Researcher: The target is an anti-sigma factor antagonist from Actinoplanes, possibly a single domain of it: MDQTALIDVELDRGHLPAALVVRISGELDFGTTPKVLSVIEGEPPAGSSMIVDLSEVGFCDSSALGVLILVQQATETVGGRTFLAGAQRQVSSALRVTSLDQLFVMCADVDAALHEIRTA

The starting nanobody, numbered sequentially, is: QVQLVESGGGLVQPGGSLRLSCAASGFTSGNIIMAWFRQAPGKEREGVSWLNSYNGAKTYVDSVKDRFTISRHNANNTVYLQMNMLKPEDTAIYYCAAFVVDISGGYVDFSEYWGQGTQVTVSS

Predicted complex (target, then binder):
């Protein structure tokens, strides 16, 4: 079965150059992470932060954690910070168990992340 | 196959310094985050510092910022934790960890590896 049909990934460029918003909905797992990597290839632009909106993601597995690390690495390389917005209980718990949440700025929603970027 | 071996722990007075080492072997390739964790008696294990082996970026928890420095030996995945201005609350078993992200055929794989730990005791 084609697992990539179970996920939607949308880029919102309306807040550049400060931040690129990536909106993910569905299940973020081994079968769906290739679509996420494909959509975010080459992002974000130099100097921009990344806001990953996880509010519509109910499940993530170890492959999902890998994708989030790759996003963080790419963003750090261009001088930005990575914000995880709206992470639900399962997702936030997976990050906390590995302490990988310490590599991200955890925010309640996209607006909170944008506020943090503007006041920094 | 992947092996992480910590060393350098010991007993030190408050204000003193120690350098921990983590010899890492058995990695093939991929994006690797090397990290130090610690666990004090009766407490949960907590992350201390992270090193992105791909781009060299370093992250620290606030409680050790400006006192601890994570670093890496060139071309191998041996990492160090230089611990300065040590306090009694730094007493813990320190663990080396590796988080490995690999991409094969467009698919993402994530693995975590842990060392056995080395004791650091800060006592007057």
């Amino acid at each position: 079965m084609d697992q990539t049909a179970l996920i939607d990934v949308e880029l919102d460029r309306g807040h550049l150059p400060a931040a690129l918003v990536v909106r993910i909905s569905g299940e973020l797992d081994f079968g769906t992470t290739p679509k996420v990597l494909s959509v975010i290839e080459g992002e974000p632009p130099a100097g921009s932060s990344m806001i990953v909106d996880l509010s519509e993601v109910g499940f993530c597995d170890s492959s999902a954690l890998g994708v989030l690390i790759l996003v963080q690495q790419a963003t750090e390389t261009v001088g930005g910070r990575t914000f995880l917005a709206g992470a639900q209980r399962q997702v936030s718990s997976a990050l906390r168990v590995t302490s990988l949440d310490q590599l991200f700025v955890m925010c309640a929603d996209v607006d909170a992340a944008l506020h943090e970027i503007r006041t920094a | 196959q992947v092996q992480l071996v910590e060393s350098g722990g010991g007993l030190v007075q408050p204000g003193g310094s120690l350098r921990l080492s983590c010899a890492a072997s058995g990695f093939t390739s991929g994006n690797i985050i090397m990290a130090w964790f610690r666990q004090a008696p009766g407490k949960e294990r907590e992350g201390v510092s992270w090193l992105n082996s791909y781009n060299g970026a370093k992250t620290y928890v606030d409680s050790v910022k400006d006192r601890f420095t994570i670093s890496r030996h060139n071309a191998n995945n041996t990492v160090y934790l230089q611990m300065n201005m040590l306090k009694p609350e730094d007493t813990a078993i320190y663990y080396c960890a590796a988080f490995v992200v690999d991409i094969s055929g467009g698919y993402v794989d994530f693995s975590e590896y842990w060392g056995q730990g080395t004791q650091v005791t800060v006592s007057s």

Modeller: Every structure and binding effect here is computed by a prediction model rather than measured.

Researcher: What happens with N to W at position 55, F to P at 99, G to I at 106 and F to M at 110?

Modeller: The variant ranks lower, so the starting design remains the current lead. The binder docks differently. In CDR2, W55 trades a hydrogen bond to target T77 for packing around target L37 and L70. In CDR3, M110 loses the phenylalanine's contacts with target S62, G66, I69 and L100. No single substitution can be blamed.

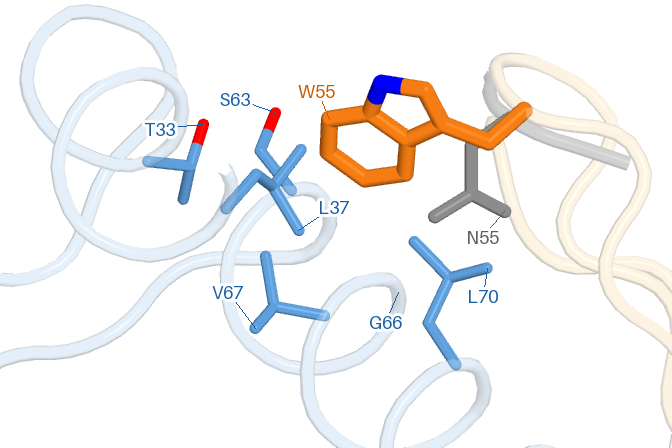
N to W at position 55 near target L37, G66, V67 and L70, with the old binder laid onto the new pose, the old side chain gray, the new orange and the target's residues blue. The close-ups each come from a single predicted structure, whose polar contacts are dashed; the text counts only contacts that most of the models share.

Researcher: And N to R at position 31 with F to Y at 99?

Modeller: Predicted affinity increases, and this becomes the current lead. In CDR1, R31 lies against target L70 and Q73, as the asparagine did. In CDR3, Y99 keeps the contact with target L100, adds I69 and L103, and hydrogen-bonds to the target backbone at T98. The added hydroxyl plausibly anchors the ring, though the two substitutions aren't separated.

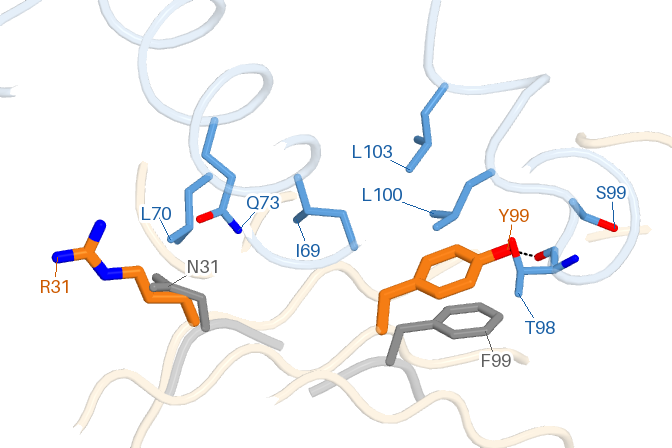
F to Y at position 99 and N to R at 31, with target L70, Q73, T98 and L100.

Researcher: What about Y to W at position 99 with G to I at 106?

Modeller: That is a poorer predicted binder. W99 still bonds to the target's T98 backbone but loses target I69, while binder I106 rests on target P34. The larger ring may fit less well, or the loop may need glycine's flexibility.

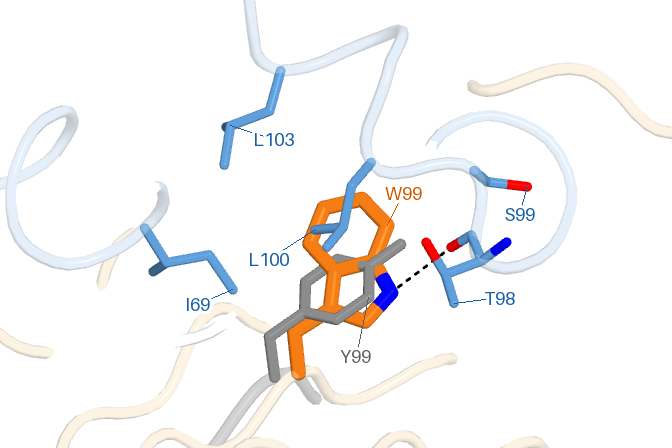
Y to W at position 99, with target I69, T98 and L100.

Researcher: Y to L at position 99, plus Y to F at 107?

Modeller: The calculation disfavors it. Binder F107 preserves the packing on target F30 and P34, but L99 only grazes target L100 and cannot make the tyrosine's hydrogen bond. That points to position 99 as the likelier cause.

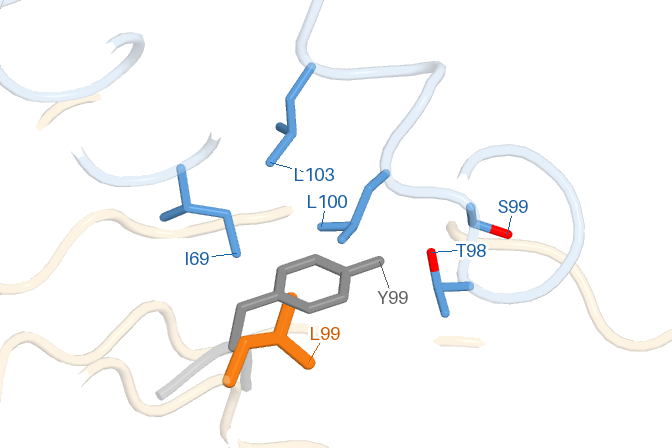
Y to L at position 99, with target I69, T98 and L100.

Researcher: How does T to V at position 59 fare alone?

Modeller: Predicted affinity decreases. This CDR2 threonine hydrogen-bonds to target E76, whereas valine, similar in shape but lacking the hydroxyl, sits against target L103. Losing the polar group may be the cost, although contacts elsewhere disappear too.

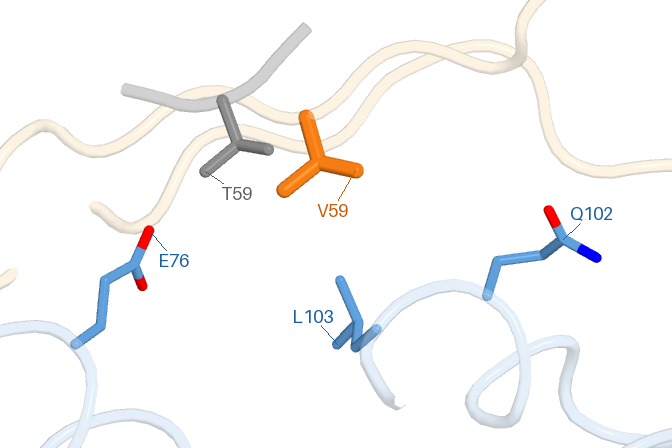
T to V at position 59, with target E76, Q102 and L103.

Researcher: Take Y to Q at position 99, I to P at 103, G to F at 106 and F to R at 110.

Modeller: It ranks far lower, and the model finds no reliable placement for it. Binder Y99 and F110 both cover target I69 and L100 in the current lead. Polar or charged replacements probably suit that greasy surface badly, and the other two substitutions could distort CDR3.

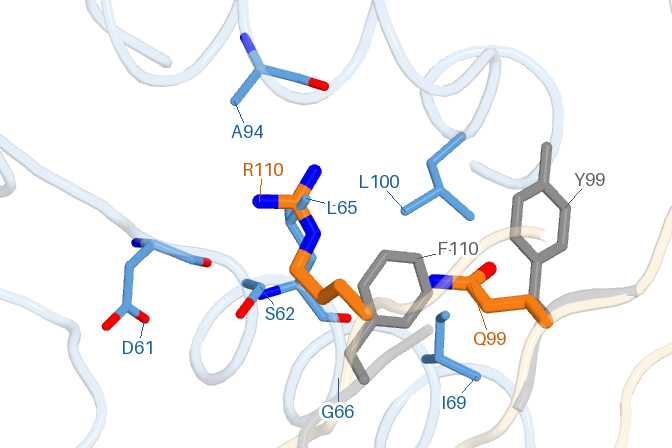
F to R at position 110 and Y to Q at 99, laid onto the earlier design's pose near target L65, I69 and L100.

Researcher: In CDR2, what about W to N at position 50, N to K at 52, Y to S at 54 and T to K at 59?

Modeller: By the model, it is less likely to bind. K52 gains a salt bridge to target E76 but gives up the asparagine's bond to target Q73. Shrinking the rings at 50 and 54 removes most of their packing on target Q102, L103 and Q73. The new charge pair apparently cannot compensate.

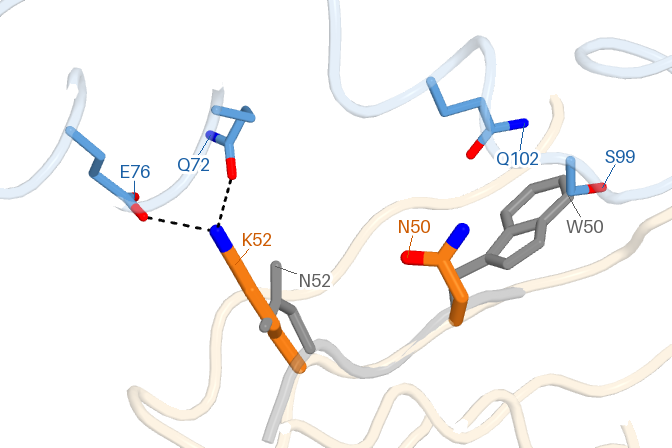
N to K at position 52 and W to N at 50, with the old binder laid onto the new pose near target Q72, E76 and Q102.

Researcher: And E to M at position 112?

Modeller: This ranks higher and takes over as the current lead. Both CDR3 side chains pack against target T98, so the contacts don't readily explain it. Methionine may cover that threonine without the cost of partly burying a charge. Binder T59 also shifts from target E76 to L103, so its hydrogen bond seems dispensable here.

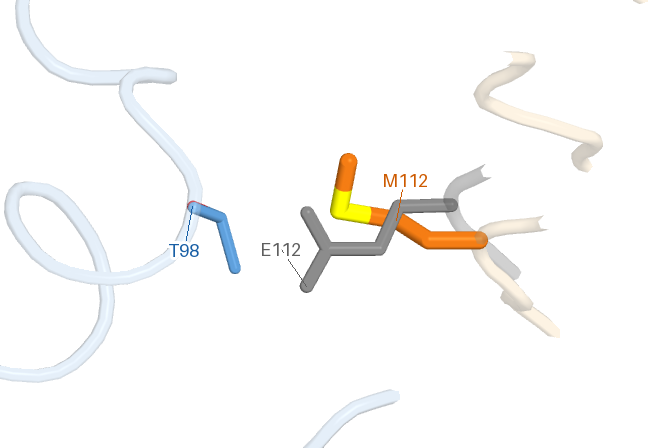
E to M at position 112, with target T98.

Researcher: What of N to Y at position 52, Y to S at 54, T to Q at 59 and Y to K at 99?

Modeller: It is a much poorer predicted binder, with no trustworthy docked structure. In the current lead, N52 bonds to target Q73 and E76, where a ring may be too bulky. K99 would also bring a charge toward target I69 and L100. Both explanations are tentative.

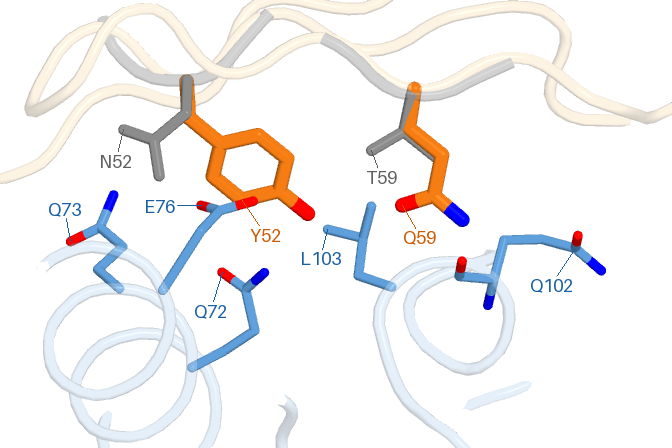
N to Y at position 52 and T to Q at 59, laid onto the earlier design's pose near target Q73, E76 and L103.

Researcher: Does I to V at position 103 matter?

Modeller: The ranking is essentially unchanged, and the current lead stays. The CDR3 isoleucine packs on target L70, while the shorter valine just brushes target L37 and L70. The extra carbon seems to contribute little.

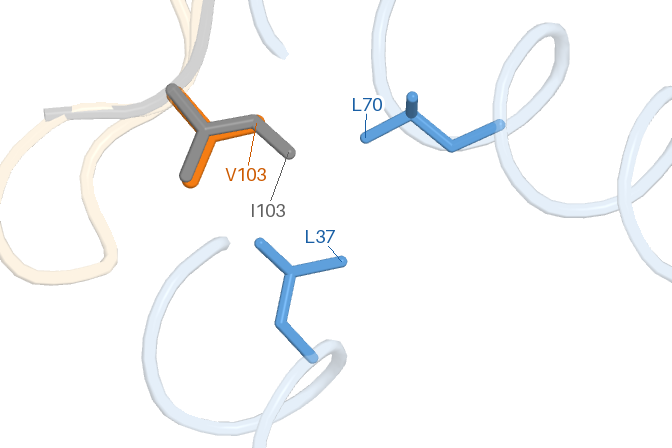
I to V at position 103, with target L37 and L70.

Researcher: Suppose it comes with N to S at position 52, S to F at 53 and D to T at 109?

Modeller: The calculation favors that variant, making it the current lead. Binder S52 retains the bond to target Q73, V103 settles on target L37, and F53 makes no lasting contact. In CDR3, T109 meets target F30, which the aspartate did not, and neighboring V108 gains a backbone hydrogen bond to target T33. Removing a charge beside an aromatic ring may help, but the credit belongs to the group.

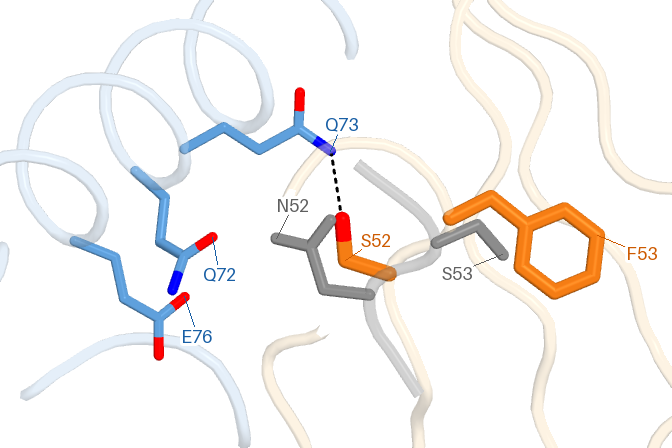
N to S at position 52 and S to F at 53, with target Q72, Q73 and E76.

Researcher: What about I to P at position 33 with F to L at 110?

Modeller: Predicted affinity decreases sharply. Binder L110 keeps target S62, L65 and I69 but loses G66 and L100. A broad ring probably fills the space over that helical glycine better. Proline may also bend CDR1, where R31 loses its hold on target L70 and Q73.

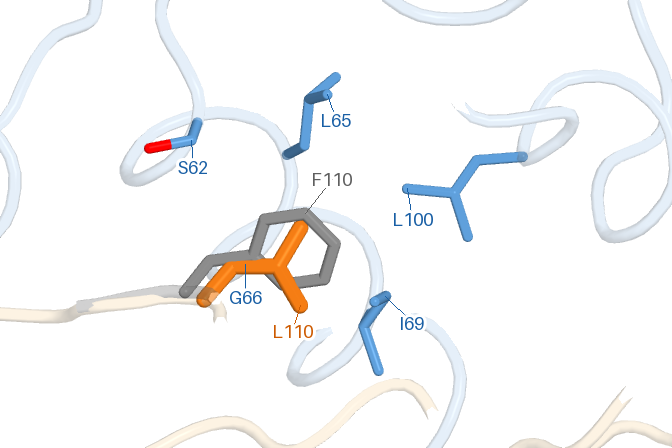
F to L at position 110, with target L65, G66, I69 and L100.

Researcher: And T to N at position 109?

Modeller: It ranks about level, so threonine stays. Asparagine makes only glancing contact with target F30, which suggests that close packing there isn't critical.

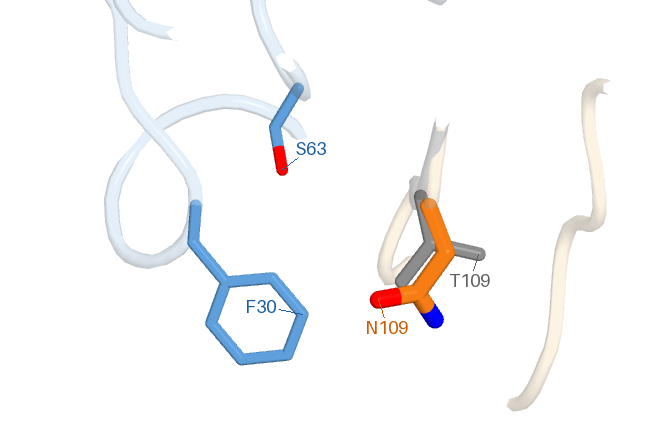
T to N at position 109, with target F30 and S63.

Researcher: Consider Y to S at position 54, T to L at 59, V to L at 101 and Y to V at 107.

Modeller: The calculation strongly disfavors it. Binder L101 keeps the valine's partners, target G66, I69 and L70. S54 swaps packing for a hydrogen bond at target Q73, and L59 adds target Q102. However, V107 loses target G31 and P34, and binder V108 and T109 lose target T33 and F30 respectively. The ring at 107 may steady this stretch of CDR3, though it isn't isolated.

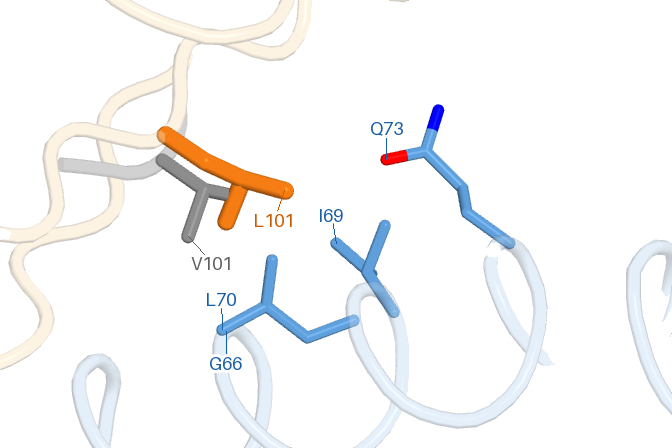
V to L at position 101, with target G66, I69 and L70.

Researcher: What does Y to D at position 99 do alone?

Modeller: The variant is far less likely to bind, by the model. Aspartate loses both the bond to the target's T98 backbone and the packing on target L100. It is probably too short to reach, and its charge suits neither a backbone carbonyl nor a leucine.

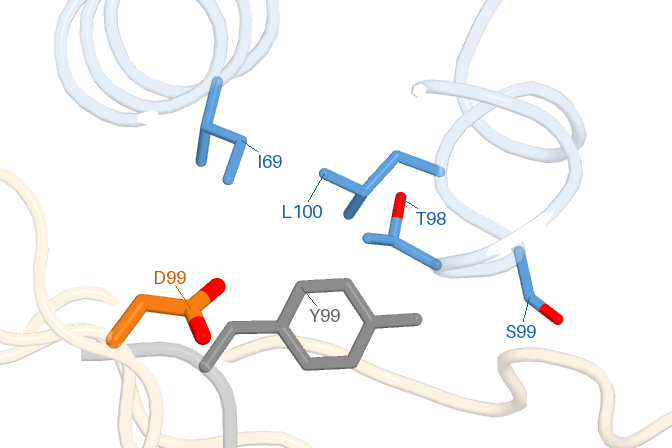
Y to D at position 99, with target I69, T98 and L100.

Researcher: And T to Q at position 109?

Modeller: Predicted affinity barely moves, so the current lead stands. Glutamine only skims target F30 and S63. This position appears to tolerate several neutral polar side chains.

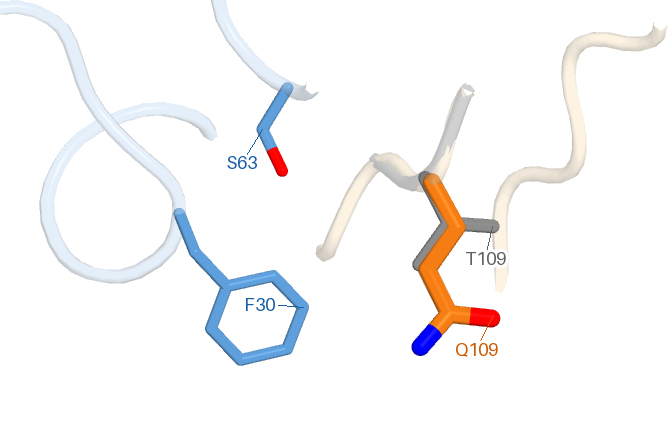
T to Q at position 109, with target F30 and S63.

Researcher: Which design is best overall?

Modeller: The one carrying R31, S52, F53, Y99, V103, T109 and M112 ranks far higher than the start, with a confidently predicted interface. Its sequence is: QVQLVESGGGLVQPGGSLRLSCAASGFTSGRIIMAWFRQAPGKEREGVSWLSFYNGAKTYVDSVKDRFTISRHNANNTVYLQMNMLKPEDTAIYYCAAYVVDVSGGYVTFSMYWGQGTQVTVSS

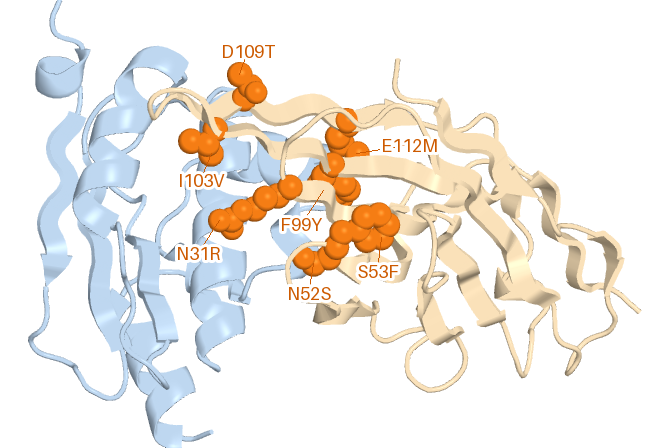
The whole final complex, with the target pale blue, the binder pale orange and the side chains that differ from the start as orange spheres.

Researcher: What does this target want from a binder?

Modeller: The predictions favor covering its largely hydrophobic helical face with CDR3. Binder V101, V108 and F110 lie over target G66 and its neighbors, and Y107 covers target F30 and P34. Position 99 does best with tyrosine, which combines packing on target L100 with a bond to the T98 backbone. Methionine beats glutamate at 112.

Around that core, the favored design sets binder W50 against target Q102 and L103, while R31, S52 and N55 hydrogen-bond to target Q73 or T77. Position 59 prefers threonine to valine, 103 accepts isoleucine or valine, and 109 accepts threonine, asparagine or glutamine.

The calculations argue against a charge at 99 and, less directly because other substitutions came along, against losing the rings at binder positions 50, 107 and 110 or enlarging G106.